# Walking through a nanobody interface, mutation by mutation

The target is a gamma-glutamylcyclotransferase AIG2-like domain-containing protein from Bacillaceae; the sequence shown may be one domain of it. The binder is a nanobody of 123 residues, and both chains are numbered sequentially rather than by an antibody scheme.

Target sequence: MKFKSKKCYLVYGIAANHLNAKEANYALNSWIKNQRLGKIIYHEHFASKPLGGIAIFEVTSQQQLDELITEPNKEDSFLYGWDLNYHPLIHSTNTERFIYQVQYTLSSYRGLKMEYVLED

Starting binder sequence: QVQLVESGGGLAKPGGSLRLSCVATGTTFKINIMGWYRQAPGKDRELVAEIYRGGRTFYADSVKGRFTISRDDAKNAVYLQMSDLKSEDTAVYYCNIGILRPTPYSRRFEYYWGQGTRVTVSS

Predicted starting complex, target first:
Amino acid sequence: MKFKSKKCYLVYGIAANHLNAKEANYALNSWIKNQRLGKIIYHEHFASKPLGGIAIFEVTSQQQLDELITEPNKEDSFLYGWDLNYHPLIHSTNTERFIYQVQYTLSSYRGLKMEYVLED
Amino acid sequence: QVQLVESGGGLAKPGGSLRLSCVATGTTFKINIMGWYRQAPGKDRELVAEIYRGGRTFYADSVKGRFTISRDDAKNAVYLQMSDLKSEDTAVYYCNIGILRPTPYSRRFEYYWGQGTRVTVSS
């Protein structure tokens, strides 16, 4: 089923236990190239442990969303062995508001209290 | 309750061999990830070897060519064959398993640990 409007999903990942930093970065970089997952908008690697990263995808159909969620379950996936969480995002043309959603979402993983920083 | 029963540790001489075994009980879920970690006194716990359900294996550089991990899914068992043992292999070895618990919006492995079995390599 195609969606009436584009949806964005943030994927938060913790790398498989056997990977070092270079291997974890390679795995995420390789995974996001899979066009069946949707259009990659943004990704970033964690600078410290736990190793991992985030990816934000634009998806336009239930088929793309299903692939995004299920592909890492395949034993040949670059992200097999990763812990993953998927968060829908409100798609916004206001860049500051969109980035704030991402920051707010990410703060929940580290027990950090995220303060709104809206500066004039 | 998931329980891990480890065996096969003990004393070995340099150049010797030991085989560690671990059997998981208390789950009907498939075990996706099995592995062995070790911790020497005063050091951090480190991954030794890991094996996925499909048979893919991963080894720490310090044990490649000397240790072999294997699994038996019918028994929910994982094994570590240790050969050409060295004094630096002395540690407590821990069995570890990961069971996948997916939800609509998360994919997370639940990890379970054994109590550990001591391996001592000395002349």

The target site combines loop residues N17, H18, E75, Y80, G81 and W82, helix residue N73, and a strand running through D83, L84, N85 and Y86. On the starting binder, framework Y37 and CDR3 Y111 hydrogen-bonded to target N17. Framework L47 and CDR2 residues Y52 and F58 gathered around H18, while G54 and R56 met E75. The CDR3 stretch from Y105 to F109 lay along the strand, and R107 made the most varied contacts.

All structures and all changes in binding described here were computed, not measured in a laboratory. Each trial altered the incumbent, meaning the best design so far, and a variant replaced it only if it was predicted to bind better.

## Trial 1: R107T + Y111L

R107T + Y111L was predicted to be severely damaging, so the starting design remained the incumbent. Both positions are in CDR3. R107 had hydrogen-bonded to N73 and to the backbone of P72 and W82, while packing against P72, N73 and L84; Y111 had hydrogen-bonded to N17. The variant could not be placed reliably, so its new contacts are unknown. Threonine offers less hydrogen bonding than arginine, and leucine's side chain offers none, which may have contributed.

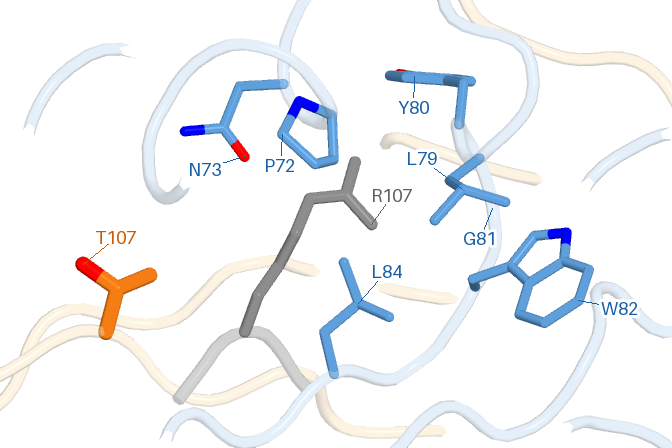
R107T, laid onto the earlier design's pose, with target residues P72, N73, L84 and W82; the old side chain is gray, the new one orange and the target blue. These views use one predicted model apiece and draw its polar contacts as dashes; a bond that most other predictions lack is treated as absent in the text.

## Trial 2: I33Y + R107N

The predicted effect of I33Y + R107N was strongly negative, and the incumbent stayed. I33, in CDR1, had only grazed G81, whereas R107 had the broad set of contacts described above. Again, no dependable placement emerged. Asparagine can still hydrogen-bond but is shorter than arginine, and tyrosine is bulkier than isoleucine. Either change could be responsible.

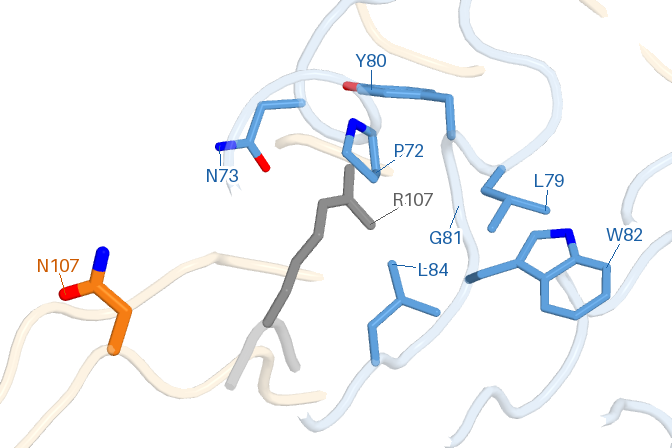
R107N, laid onto the earlier design's pose, near target residues P72, N73, W82 and L84.

## Trial 3: E50Q + R107I

E50Q + R107I was predicted to bind far worse and was not carried forward. E50, in CDR2, had lightly touched N17 and H18, and glutamine is a near match in size without the charge. R107I was the more drastic swap: isoleucine's side chain cannot form the hydrogen bonds arginine had made to N73 and the neighboring backbone. That is a plausible reason for the loss, though the variant's pose was too uncertain to check it.

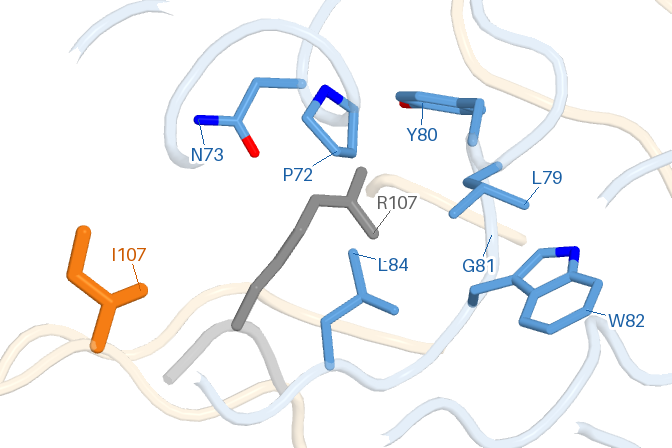
R107I, laid onto the earlier design's pose, near target residues P72, N73, W82 and L84.

## Trial 4: G54K + G98R

G54K + G98R was predicted to be advantageous and became the new incumbent. In CDR2, residue 54 kept its backbone hydrogen bond to E75, and the new lysine side chain also packed against that residue. In CDR3, G98 had made no steady contact; R98 now brushed N17 and G81. Elsewhere, I33 packed on Y80, L100 packed on N73, and R53 gained a backbone hydrogen bond to E75, while S106 lost N85 and F109 lost W82. Lysine's positive charge probably suits the negative E75, but the two mutations were not separated.

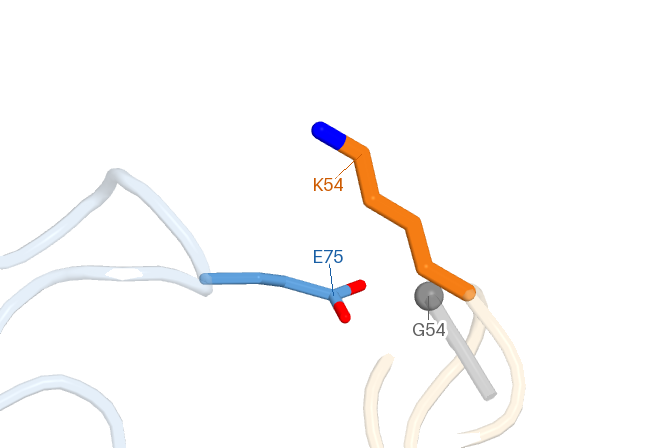
G54K beside target residue E75.

## Trial 5: N32D + P102K

N32D + P102K was predicted to be tolerated, with essentially no change, so the incumbent was kept. D32, in CDR1, touched Y80 as lightly as N32 had. In CDR3, K102 made slight contact with N73 where P102 had made none. S106 regained N85 and R107 hydrogen-bonded to the backbone of L79, but L100 lost its packing on N73. Asparagine and aspartate are similar in size, which may be why the exchange mattered little here.

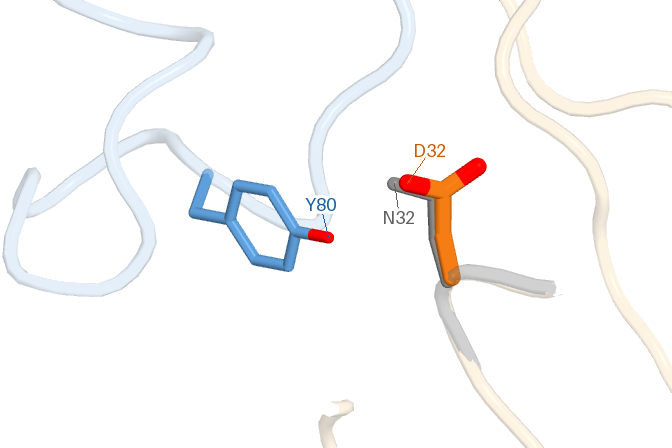
N32D beside target residue Y80.

## Trial 6: N32D + R108I

This pair was predicted to be damaging, and the incumbent stayed. D32 again touched Y80 only lightly. In CDR3, residue 108 packed on D83 both before and after the change, although isoleucine gave up arginine's positive charge. L100 lost its packing on N73, but the same loss had accompanied the neutral result in trial 5. The contacts therefore do not explain the drop.

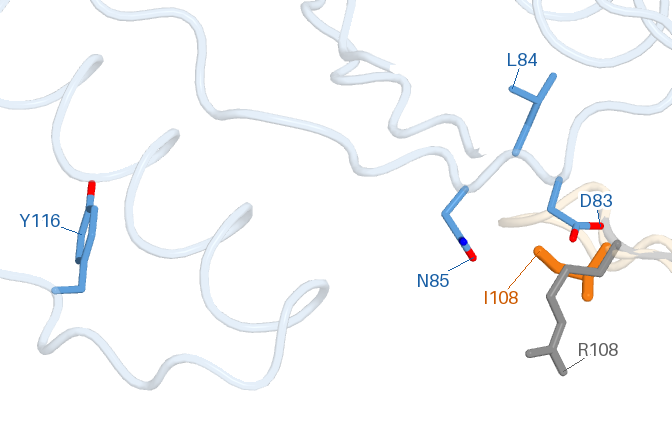
R108I with target residues D83, L84 and N85.

## Trial 7: Y52Q + P104V

Y52Q + P104V was predicted to bind far worse and was set aside. In CDR2, Y52 had hydrogen-bonded to H18 and packed on Y80; Q52 kept the packing but lost the hydrogen bond. In CDR3, residue 104 barely met I69 in either form. The lost bond to H18 is the clearest visible cost and a likely contributor, though P104V was not tested separately.

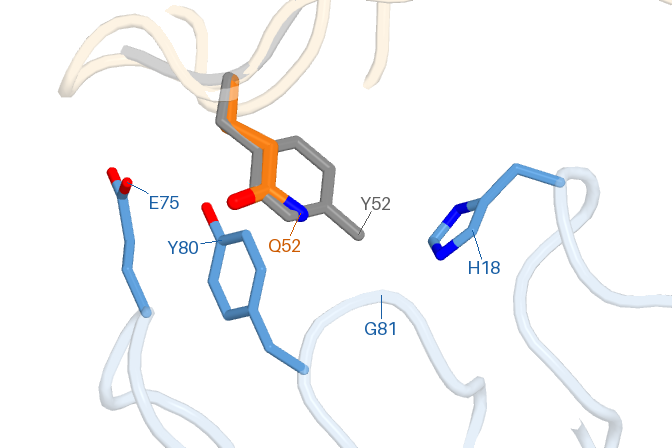
Y52Q with target residues H18 and Y80.

## Trial 8: E50G + R98L + L100G

The predicted effect of E50G + R98L + L100G was strongly negative, leaving the incumbent in place. Before the change, E50 packed on H18, L100 packed on N73, and R98 touched N17 and G81. The variant had no trustworthy pose. Glycine has no side chain to replace the packing at positions 50 and 100, which may have hurt, but with three mutations together the blame cannot be divided.

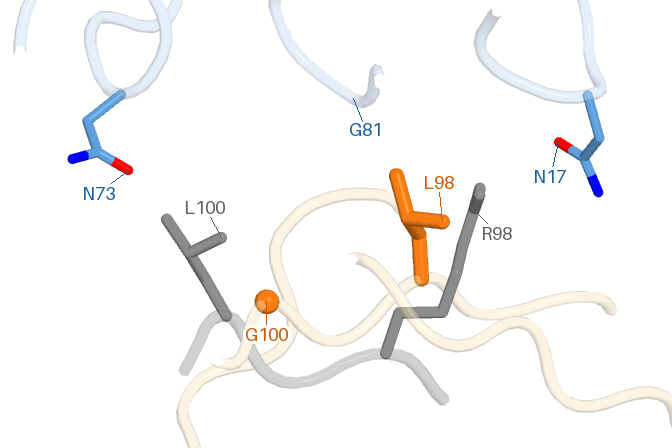
R98L and L100G near target residues N17, N73 and G81.

## Trial 9: N32D + Y111A

N32D + Y111A was predicted to be neutral, and the incumbent did not change. By this stage Y111 was only brushing N17 and D83, no longer holding the hydrogen bond seen in the starting design. A111 made no steady contact at all. D32 still lightly touched Y80, and F109 recovered its packing on W82. Since the tyrosine had been contributing little visible contact, its removal may simply have cost little.

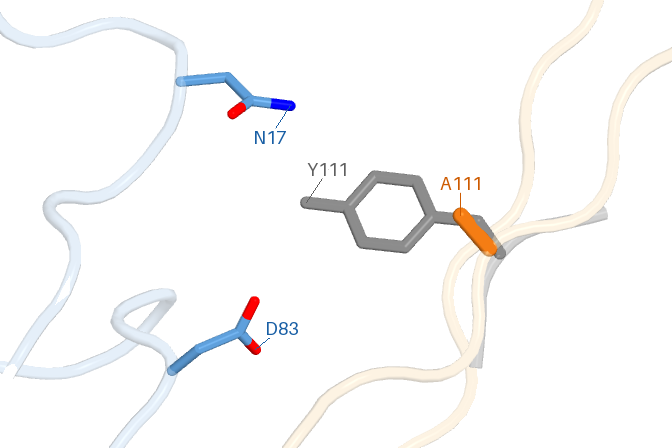
Y111A near target residues N17 and D83.

## Trial 10: R108I + Y111A

R108I + Y111A was predicted to bind better and became the incumbent. I108 kept its packing on D83, and A111 again had no steady contact. S106 packed on N85 and F109 on W82. The W82 contact had also appeared in trial 9 without a predicted gain, so it is not a sufficient explanation. Isoleucine may favor packing at position 108, but trial 6 showed that R108I was not helpful in every combination.

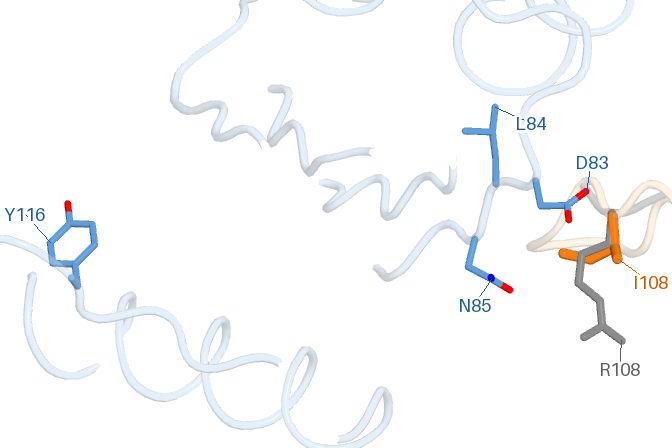
R108I with target residues D83, L84 and N85, in the design also carrying Y111A.

## Trial 11: Y105F + F109V

Y105F + F109V was predicted to be severely damaging and was not kept. Both sites are in CDR3. Y105 had paired backbone to backbone with Y86, while F109 had packed on Y80, G81 and W82 and made a backbone hydrogen bond to D83. No reliable placement was obtained. Valine is smaller than phenylalanine and lacks its aromatic ring, so it probably filled the Y80 and W82 surface poorly; the share due to Y105F is unknown.

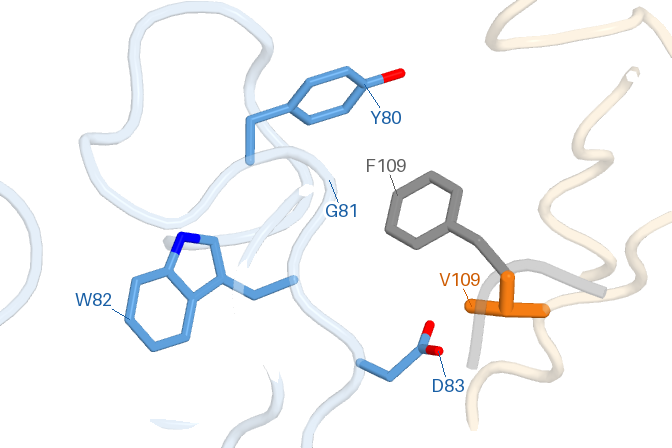
F109V, laid onto the earlier design's pose, near target residues Y80, G81, W82 and D83.

## Trial 12: N32I + L100R + Y105W

The three mutations together were predicted to be far worse, so the incumbent remained. N32 had been hydrogen-bonding to Y80, L100 packing on N73, and Y105 pairing through its backbone with Y86. The replacements changed polarity at the first two sites and size at the third. Tryptophan's extra bulk may have been hard to fit, but without a dependable pose, no single mutation can be blamed.

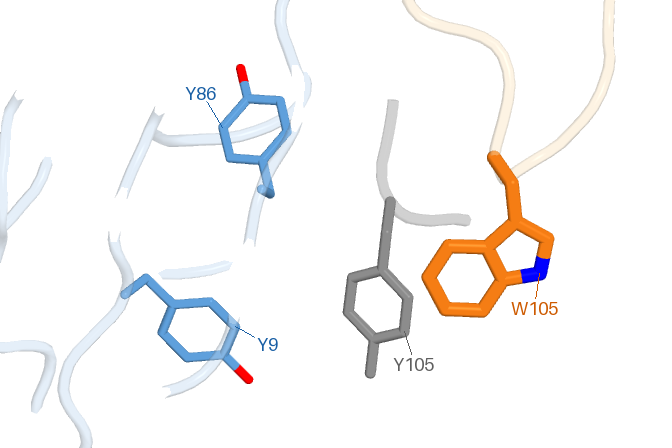
Y105W, laid onto the earlier design's pose, near target residues Y9 and Y86.

## Trial 13: R107Y + I108H

R107Y + I108H was predicted to be damaging, and the incumbent held. Y107 actually added contacts: it packed on P72, N73 and L84 and hydrogen-bonded to the backbone of P72 and N73, while keeping its bonds to N73 and L84. H108, however, only grazed D83, where I108 had packed, and E50 lost H18. Histidine is more polar than isoleucine, which may explain the weaker packing. Extra contacts at one position did not guarantee a better prediction.

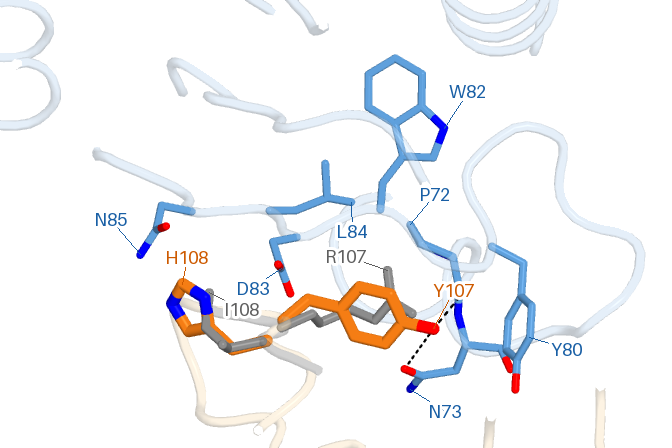
R107Y and I108H near target residues P72, N73, D83 and L84.

## Trial 14: Y52H + L100F

Y52H + L100F was predicted to bind far worse and was dropped. H52 still packed on Y80 but lost the hydrogen bond to H18, just as Q52 had. F100 still packed on N73. The whole binder shifted, and with it went N32's bond to Y80, E50's packing on H18 and F109's packing on W82. The lost bond at position 52 may have contributed, but the shift prevents a clean assignment.

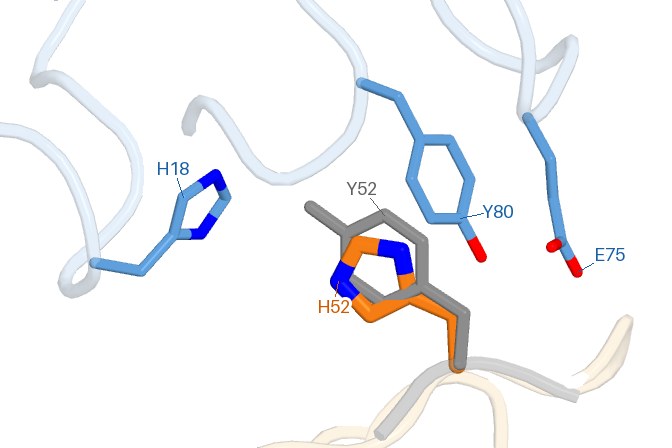
Y52H near target residues H18 and Y80.

## Trial 15: R56P + R98F

R56P + R98F was predicted to be strongly damaging, and the incumbent was retained. R56, in CDR2, had only a light touch on E75. R98 was now doing more: it formed a salt bridge with D83 and hydrogen-bonded to the backbone of G81. Phenylalanine has no charge with which to replace that salt bridge, a likely cost. The variant's pose was unreliable, and proline at position 56 may also have mattered.

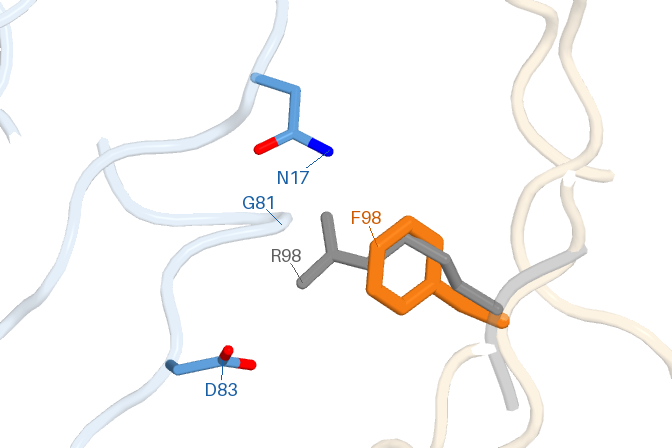
R98F, laid onto the earlier design's pose, near target residues N17, G81 and D83.

## Trial 16: N32D + P102K + R107N

N32D + P102K + R107N was predicted to be advantageous and became the incumbent. N107 hydrogen-bonded to N73 and the backbone of I69, and kept the backbone pairing with L84. K102 lightly touched N73. There were losses too: D32 only brushed Y80, E50 left H18, and R98 lost its bond to the G81 backbone. Asparagine's polar amide may suit this spot. N32D + P102K had been neutral in trial 5, which points toward R107N, but the background had since changed.

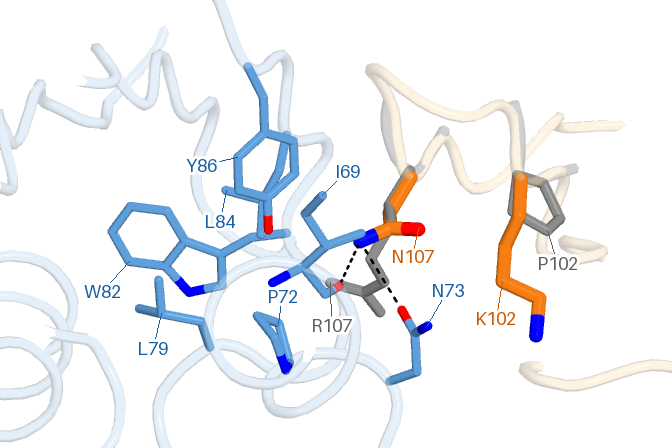
R107N and P102K near target residues I69, N73 and L84.

## Trial 17: F58Y + N107R

F58Y + N107R was predicted to be damaging, so the incumbent stayed. In CDR2, Y58 packed on H18 as F58 had. R107 regained packing on P72, N73 and L84 and a hydrogen bond to the W82 backbone, but lost the one to the I69 backbone. E50 and Y52 packed on H18, while I33 lost Y80, L100 lost N73, and R53 lost its backbone bond to E75. Those distant losses may have outweighed the local gains, though neither mutation was isolated.

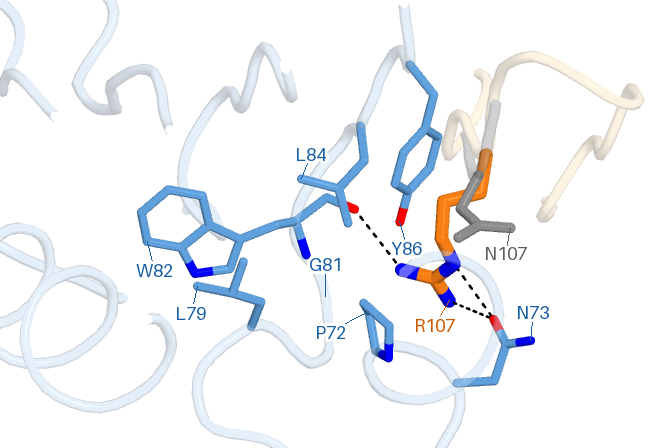
N107R near target residues P72, N73, W82 and L84.

## Trial 18: K54Y + I108H + F109R

The predicted effect of K54Y + I108H + F109R was strongly negative, and the incumbent was unchanged. Y54 packed on E75 and Y80 but lost the backbone hydrogen bond to E75. H108 merely grazed D83 and L84. R109 kept G81 and its backbone bond to D83, and gained a bond to the W82 backbone, but gave up packing on Y80 and W82. Replacing an aromatic ring with a charged chain probably suited that surface poorly, although three mutations were involved.

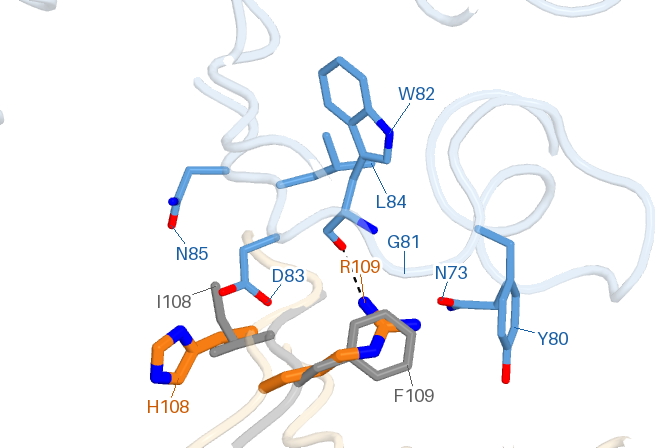
F109R and I108H near target residues Y80, G81, W82, D83 and L84.

## The overall best design

The best design was the one from trial 16, carrying N32D, G54K, G98R, P102K, R107N, R108I and Y111A. It was predicted to bind far better than the starting design, with a confidently modelled interface. Whether it binds in reality remains unknown.

Final binder sequence: QVQLVESGGGLAKPGGSLRLSCVATGTTFKIDIMGWYRQAPGKDRELVAEIYRKGRTFYADSVKGRFTISRDDAKNAVYLQMSDLKSEDTAVYYCNIRILRKTPYSNIFEAYWGQGTRVTVSS

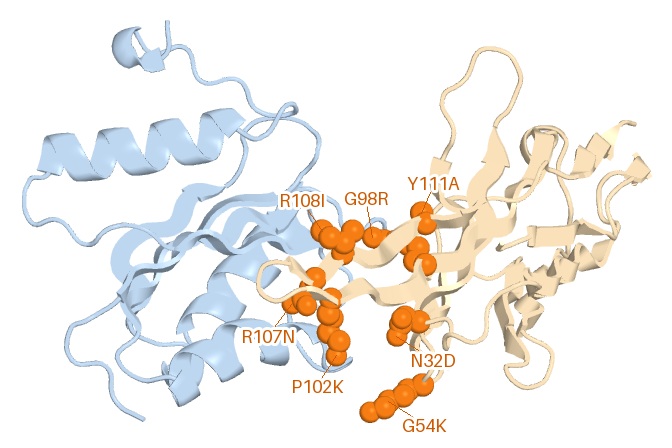
The whole final complex, with the target pale blue, the binder pale orange and the side chains that differ from the start shown as orange spheres.

## What this target wants from a binder

The predictions favor a CDR3 that runs along the D83–Y86 strand, with an aromatic side chain at position 109 against Y80, G81 and W82. Both F109V and F109R appeared in strongly damaging combinations. Position 105 pairs with Y86 through its backbone; tyrosine is the safe choice, since phenylalanine and tryptophan were each tried only in failing combinations.

Around H18, the predictions favor keeping Y52. Glutamine and histidine both lost its hydrogen bond, and both variants fared far worse. L47 and F58 supply hydrophobic packing nearby; F58Y kept the contact, so its own effect is unresolved.

Charge matching also looks useful. K54 sits against E75, and R98 forms a salt bridge with D83. Uncharged replacements at either position came only in strongly damaging groups, so preserving both positive charges is prudent.

Position 107 depends on its surroundings. Asparagine failed alongside I33Y in the starting design but belonged to the winning combination later, where it bonded to N73 and the I69 backbone. Threonine and isoleucine fared badly in the original background. At position 108, isoleucine packs on D83 and histidine does so less well, yet isoleucine's benefit varied with its partners. L100 is best left as leucine on present evidence, while position 111 can apparently give up its tyrosine for alanine.

The main things to avoid are losing the aromatic ring at 109, breaking the link between Y52 and H18, and judging a mutation by its number of new contacts. Because nearly every lesson comes from combined mutations, single changes would be the natural next test.